User: The target is a DUF1439 domain-containing protein from Hydrogenophaga.

Target sequence: MTLPVLPRRRLAAASLTLLALAGCNALPTGPRQVNISEAQLLERIATRFPVKQRYLGLLETTLDQPRLRLRPEENRVGTLVNYLIALPLPGQSDIKGQLELSYGLRFEPSDTTLRLTQARVERLDVDGMNAAQAAQVKKVGGLLAEDLLNEAVVHRFKKEDLESLAGRGYRPGALRVVPGGLQLTLEPLPR

Starting minibinder: DTDDERFKEIIKDMAKKVGVEKSAEKYVKMYEKLSKEDGKPKKAFGVKAAMLLGKLLLQTIFN

In silico complex, binder last:
């Protein structure tokens, strides 16, 4: 029957034909850009929320309402969330506020990984926080960088994906934060 | 005081669950310093717990 989803594959095959012609002749082409929009990033992230975690079987935390704060001038991504810490005792009020982290992303060519760099606390609001406490938050922001697995691997490119890309004459290069999203540069392979 | 010791144990458990158990003493000391400066252990705990939730946030985003 002719109603399978295969028509979508035929459209993709036509696109591959055009790409194959451009790639097969090894034309002198510069780096290429792949863009991921802020909306696509947020939608992907937001499906993981709310996040609930329990500690000592008693205390429950919730993270919710993620928002992105791109910082292209610093090449960083900011993520802002609301948090709730539910205390397990009658008569105790919950602790709530907002938390924003920023972080960089870097491609490491030696092991073909994408790594998180330089996590930093940009905002830590706790209900009832005064100016002295806000100053202390700025001071402790560097401790998050040490404890949040600076240079942590966040993605490992699969061998088959790298081989497919190499077959088109490219390798992954710089990942940059730009207005409106992320931009991955694909670098021409050297000879 | 009883709440104070409970908060310290929760901070250690949070540090363990977000993979920074080796730094748990550092987070407890930060809680102690903030609690002493403000005299409000619940508020100091909230600040420290929220910082450890930063690790959970990154894990949620990337894993």
């Amino acid at each position: 029957m002719t109603l399978p989803v295969l028509p979508r594959r035929r459209l993709a095959a036509a696109s591959l034909t055009l790409l194959a012609l451009a790639g097969c002749n090894a034309l002198p082409t510069g780096p290429r850009q792949v863009n991921i929009s802020e909306a696509q990033l947020l939608e992907r992230i937001a499906t993981r929320f709310p996040v609930k975690q329990r500690y000592l079987g008693l205390l429950e935390t919730t993270l919710d309402q993620p928002r992105l704060r791109l910082r292209p001038e610093e090449n960083r991504v900011g993520t802002l969330v609301n948090y709730l810490i539910a205390l397990p005792l009658p008569g105790q009020s919950d602790i709530k506020g907002q938390l924003e982290l920023s972080y960089g992303l870097r491609f490491e060519p030696s092991d073909t990984t994408l790594r998180l760099t330089q996590a930093r606390v940009e905002r830590l609001d706790v209900d009832g926080m005064n100016a002295a406490q806000a100053a202390q938050v700025k001071k402790v922001g560097g401790l998050l960088a040490e404890d949040l697995l600076n240079e942590a691997v966040v993605h490992r490119f699969k061998k088959e994906d790298l081989e497919s890309l190499a077959g088109r004459g490219y390798r992954p290069g710089a990942l940059r934060v730009v207005p409106g999203g992320l931009q991955l540069t694909l670098e021409p392979l050297p000879r | 005081d009883t709440d104070d010791e409970r908060f310290k144990e929760i901070i250690k458990d949070m540090a363990k669950k977000v993979g920074v158990e080796k730094s748990a003493e550092k987070y407890v000391k930060m809680y102690e310093k903030l609690s002493k400066e403000d005299g409000k252990p619940k508020k100091a705990f909230g600040v420290k717990a929220a910082m450890l939730l930063g690790k959970l946030l990154l894990q949620t985003i990337f894993n």

Advisor: All structures and binding effects here are model predictions, so experiments might show something different.

User: What does F45→L do in the binder's third helix?

Advisor: It is predicted to diminish binding sharply. Binder F45 rests against target L59, L87 and I95, and with leucine there the binder can no longer be placed reliably. Leucine is still hydrophobic, but it probably lacks the reach and broad face that let the ring span this patch. The starting design remains the baseline.

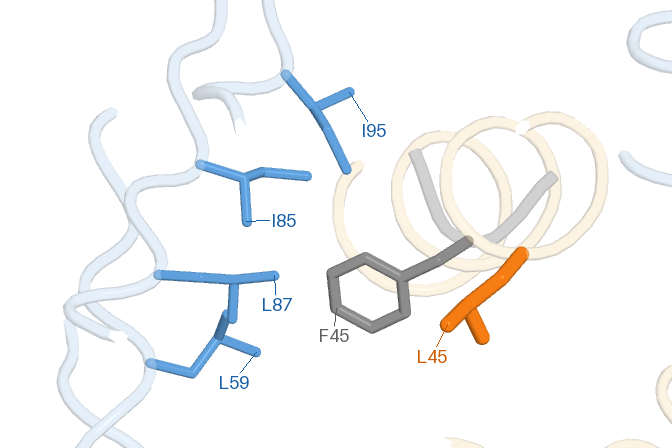
F45→L, with the old side chain in gray, the new one in orange, and target L59, I85, L87 and I95 in blue. These views use one predicted model apiece and draw its polar contacts as dashes; the description keeps to bonds found in a majority of the models.

User: What about K43→F in the same helix?

Advisor: This mutation is expected to enhance affinity. Binder K43 lies against target Q133 and hydrogen-bonds to the backbone of G128. Phenylalanine gives up that bond but keeps Q133 and adds target V126, M129 and V137. Covering those nonpolar side chains appears to be worth more than the hydrogen bond. This variant becomes the baseline.

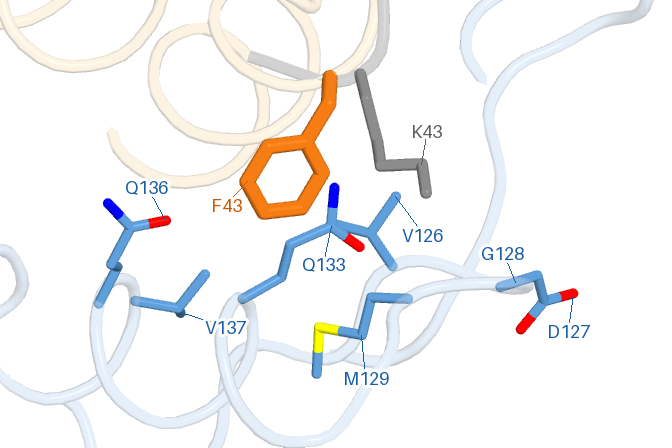
K43→F beside target V126, G128, M129, Q133 and V137.

User: How does Y27→I/L34→S in the second helix fare?

Advisor: It is a far poorer predicted binder, so neither mutation is kept. In the baseline, binder Y27 only grazes target L144, while binder L34 sits against target Q136. The variant has no dependable bound structure. Both side chains shrink, which may remove support from the interface or from the binder's own fold, but their effects cannot be separated.

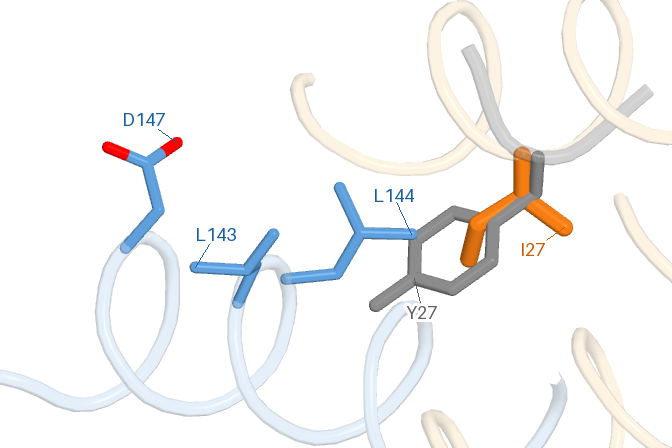
Y27→I near target L143, L144 and D147.

User: And L57→F, back in the third helix?

Advisor: A large reduction in affinity is expected. Binder L57 nestles among target F49, T79, V81 and L101, and the phenylalanine variant finds no convincing placement. This mostly nonpolar pocket should suit either residue chemically, so shape is the likely problem: a rigid, flat ring may not fit where the smaller, branched leucine does. L57 stays.

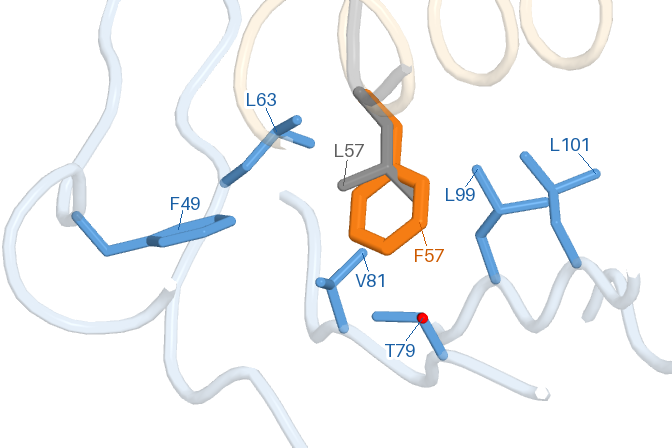
L57→F among target F49, L63, T79, V81, L99 and L101.

User: What happens with T60→F, a turn further along?

Advisor: It is predicted to be very harmful. Binder T60 contacts target R48, F49 and V51, and after the mutation the binding arrangement is uncertain. Although the neighbors offer hydrophobic surface, a compact threonine may already take up the available room. The baseline keeps it.

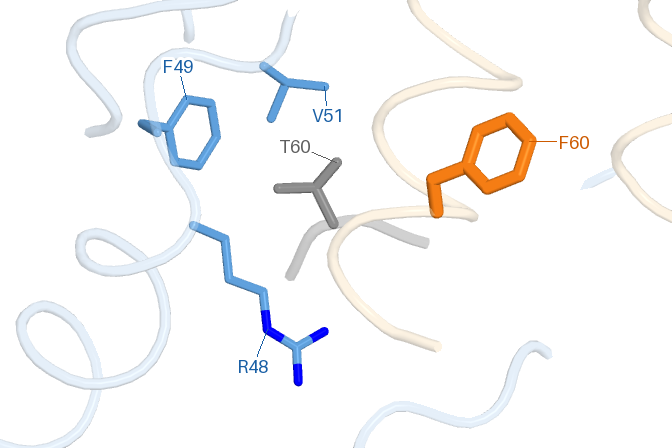
T60→F next to target R48, F49 and V51.

User: What is the result of D38→Y/L56→Y?

Advisor: The pair is predicted to diminish binding greatly and is dropped. In the second helix, binder position 38 trades a hydrogen bond with target Q133 for contact with Q136. In the third, binder position 56 keeps target V51 but exchanges nonpolar L63 for polar Q53.

Binder L57 picks up target L63, yet binder L34, T60 and F62 lose target Q136, F49 and L105, respectively. The bulky tyrosines may disturb the fit well beyond their own sites, though neither can be blamed individually.

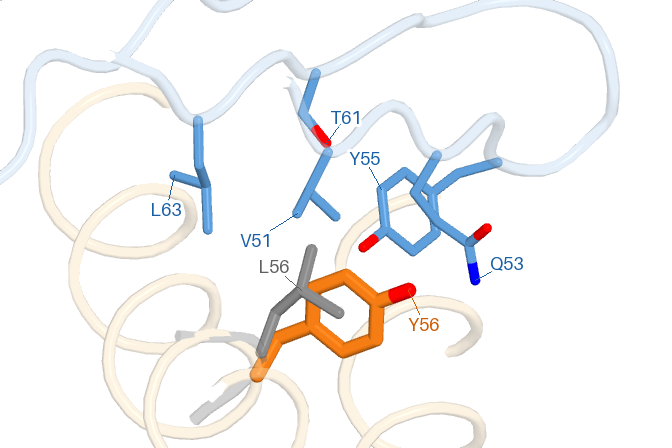
L56→Y with target V51, Q53, Y55, T61 and L63.

User: How about M51→A, in the middle of the third helix?

Advisor: This is a poorer predicted binder. Binder M51 reaches target L143 and L144, whereas alanine retains only L144. A new contact between binder I61 and target Y103 does not make up the difference. Methionine's long, flexible side chain probably fills space against the target helix that a methyl group leaves empty, so M51 is retained.

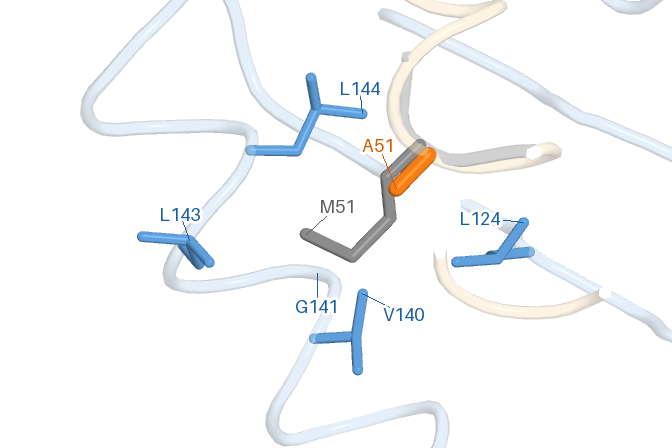
M51→A facing target L124, V140, L143 and L144.

User: What does L58→K do?

Advisor: It is expected to reduce affinity severely. Binder L58, also in the third helix, is surrounded by target L101, Y103 and L116, and no trustworthy complex emerges with lysine. The likely cost is stripping water from a charged group and burying it among hydrophobic strand residues with no opposite charge to pair with. The baseline is unchanged.

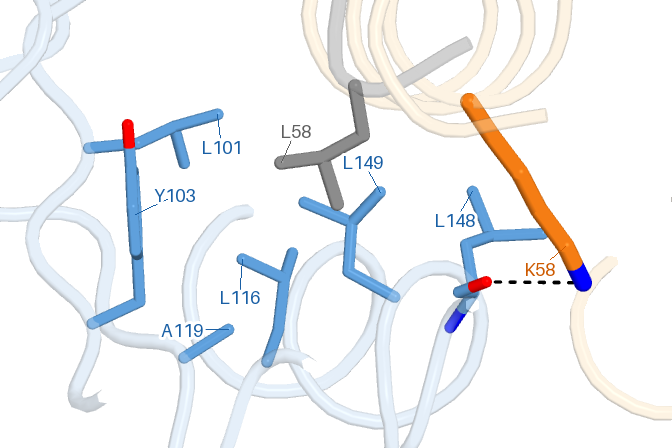
L58→K among target L101, Y103, L116, A119 and L149.

User: And G46→W, earlier in that helix?

Advisor: The mutation is predicted to be strongly harmful and is not adopted. Binder G46 makes only glancing contact with target I85 and I95. Tryptophan engages both, but binder K42 loses its contact with target L87 and its hydrogen bond to the backbone of target S93. Binder F7 also parts from target L89. The large ring seems to act as a wedge, gaining local contact while pushing nearby surfaces apart.

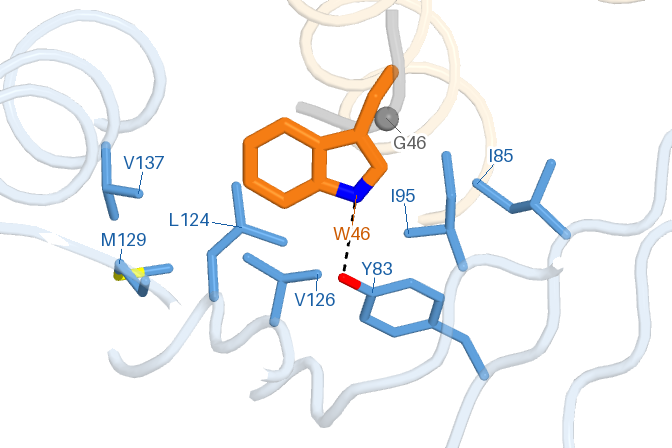
G46→W with target Y83, I85, I95, L124 and V126.

User: What about G54→F?

Advisor: Binding is predicted to diminish steeply. Binder G54 lies in the third helix, just within reach of target L99 and L101, and with phenylalanine the binder has no well-defined position. Glycine usually makes a helix less stable, but here its lack of a side chain may let the helix sit close to the target. Sparse contacts need not mean there is room for a ring. G54 stays.

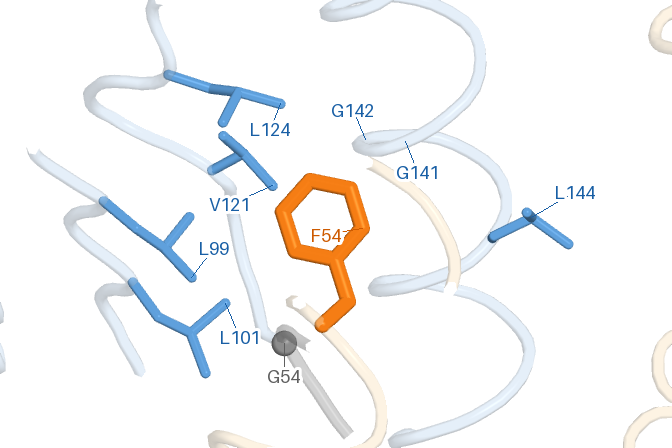
G54→F near target L99, L101, V121, L124 and L144.

User: How does K40→D, in the loop before the third helix, turn out?

Advisor: It is predicted to be helpful and joins K43→F in the baseline. Lysine and aspartate both merely brush target Q133, so the contacts do not explain the gain. One possibility lies within the binder, since a negative charge near the start of a helix often stabilizes it.

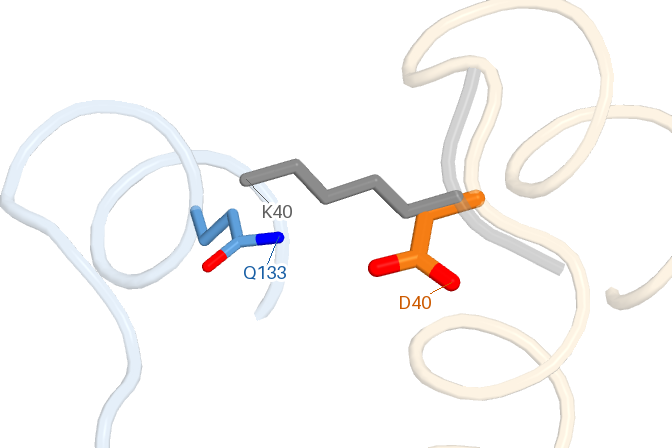
K40→D beside target Q133.

User: What comes of E9→S/F45→Y?

Advisor: This variant is a much poorer predicted binder and is set aside. Binder E9, in the first helix, only skims target L56, and serine makes no lasting contact. At binder position 45, tyrosine keeps target L59 and L87 but leaves I95 for P88 and L89.

The whole binder shifts. Its F7, I11 and M14 gain target L56, L144 and L148, respectively, while its I10 loses target L59 and its D13 loses target L56, including the backbone hydrogen bond. The added hydroxyl may be unwelcome in the nonpolar patch. That would fit the sensitivity seen with F45→L, although E9→S could contribute.

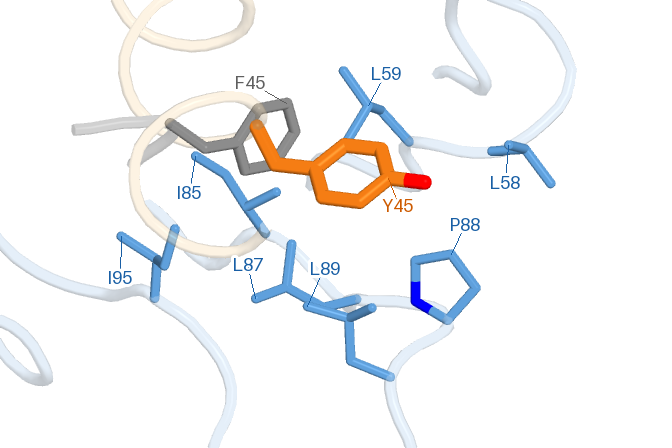
F45→Y with target L59, L87, P88, L89 and I95.

User: What is the effect of K55→I in the third helix?

Advisor: Affinity is expected to fall substantially. Binder K55 lies along target L148 and L149 and hydrogen-bonds to the backbone of L148. With isoleucine, the modelled complex becomes unreliable. Lysine apparently does two jobs here, covering the leucines with its carbon chain and reaching the backbone with its amino group. A shorter, purely nonpolar side chain cannot do both, and K55 is kept.

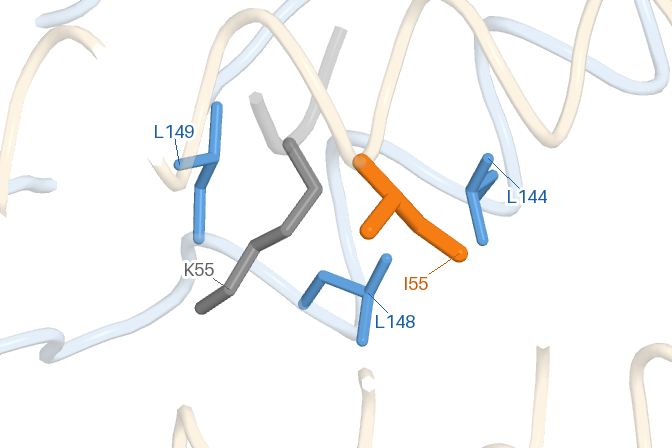
K55→I alongside target L144, L148 and L149.

User: And D38→S/K48→L?

Advisor: Together they are predicted to boost binding. Binder position 38 gives up its hydrogen bond and packing with target Q133, and serine only lightly meets Q136. In the third helix, binder K48 scarcely reaches target V140 and L143, whereas leucine settles against L144.

Binder Y27 and M30 also gain target L144, and binder L34 gains target V140, while binder A50, L53 and F62 lose target L124, Y83 and Y103, respectively. Closer hydrophobic packing around the target helix plausibly outweighs the losses, but neither mutation is tested alone. Both enter the baseline.

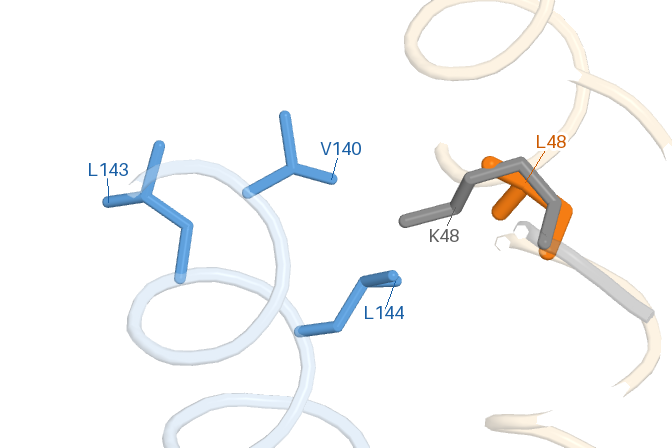
K48→L facing target V140, L143 and L144.

User: What does D1→M do at the binder's N-terminus?

Advisor: It is predicted to be harmless, with no clear benefit. Neither residue holds a steady contact with the target, which probably explains the indifference. Binder F62 gains contact with target V154 at the other end of the chain, to no evident effect. The baseline keeps D1.

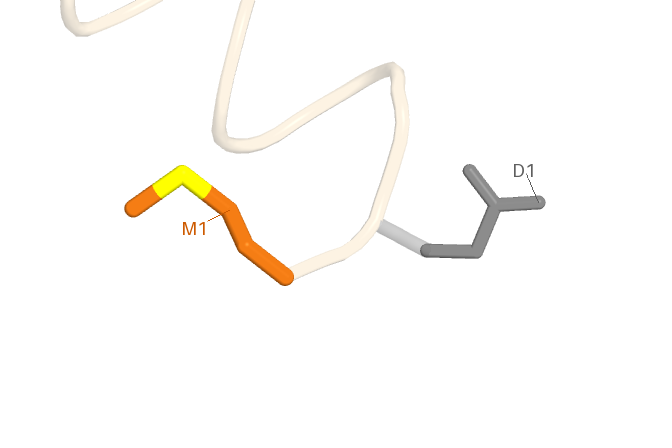
D1→M, with the old binder overlaid on the new pose and no target residue close enough to draw.

User: How about F62→M/N63→F at the C-terminus?

Advisor: Expected affinity is about the same. Binder F62 contacts target L105, L114, R115, L116, V153 and H155, while methionine instead meets R48 and V154. Binder N63 hydrogen-bonds through its backbone to target R48. Its replacement, F63, lies against target L16, L41, I45, L105 and V154, and its backbone bonds to target R44, H155 and the backbone of V154.

Contacts also rearrange further away, with binder V20 and S23 engaging target D147 as binder K26 lets go. The new ring may compensate for the one removed next door. The pair is not carried forward.

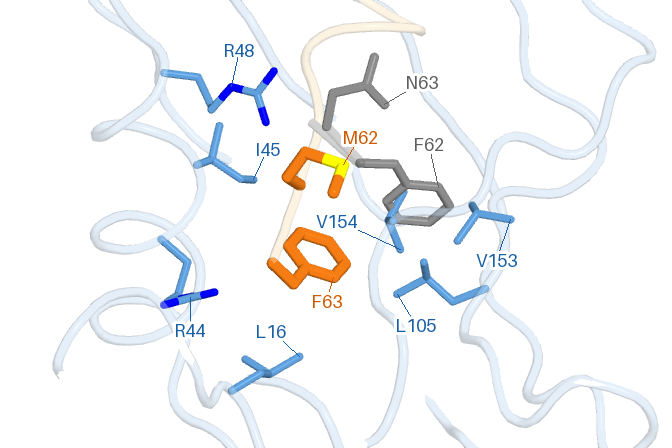
F62→M/N63→F with target L16, R44, I45, R48, L105 and V154.

User: What happens with I10→K/F62→L?

Advisor: Predicted binding is essentially unchanged, and the baseline stands. In the first helix, binder K10 touches target L59 as isoleucine does, presumably through its carbon chain. Binder L62 keeps target L116 and adds A152, losing the ring's other partners. Binder V20 and S23 again replace K26 at target D147. Both mutated positions seem tolerant, although opposing effects could be cancelling.

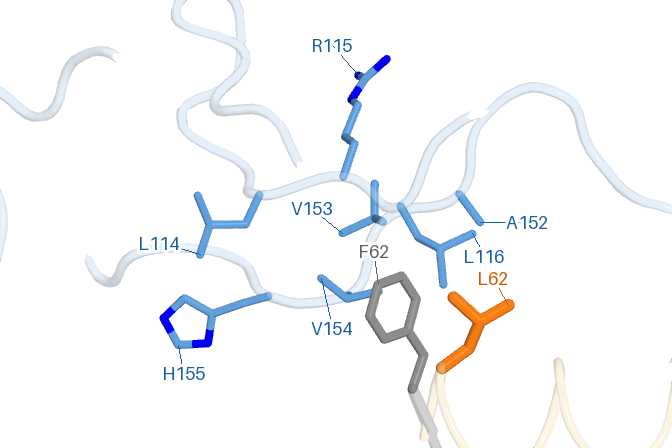
F62→L near target L114, L116, A152, V153 and H155.

User: Which design comes out best overall?

Advisor: The variant carrying D38→S/K40→D/K43→F/K48→L. It is a far better predicted binder than the start, and its interface is modelled with confidence. In this complex, binder D40 also hydrogen-bonds to target Q133.

Its sequence is: DTDDERFKEIIKDMAKKVGVEKSAEKYVKMYEKLSKESGDPKFAFGVLAAMLLGKLLLQTIFN

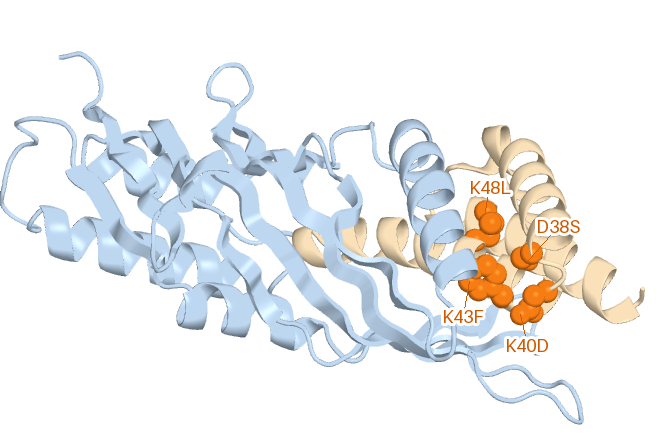
The whole complex, with the target in pale blue, the binder in pale orange, and the side chains from D38→S/K40→D/K43→F/K48→L as orange spheres.

User: What does this target want from a binder?

Advisor: The predictions favor a closely fitted, largely hydrophobic third helix lying against the target's strands and the helix bearing target L144. On the binder, that means phenylalanine at 43 and 45, a long nonpolar side chain at 51, leucine at 57 and 58, and lysine at 55 to combine packing with a backbone hydrogen bond. They also favor aspartate at 40, and leucine at 48 paired with serine at 38, with binder Y27, M30 and L34 flanking the target helix. Binder positions 1, 10, 62 and 63 appear more forgiving in the combinations tried.

The predictions argue against large rings at binder positions 46, 54, 57 and 60, a positive charge at 58, and shorter side chains at 45, 51 or 55. Tyrosines at 38 and 56 together also fare poorly, as does shrinking 27 and 34 together. Added hydrophobic surface is favored where it appears to cover an open nonpolar patch without displacing the rest of the binder.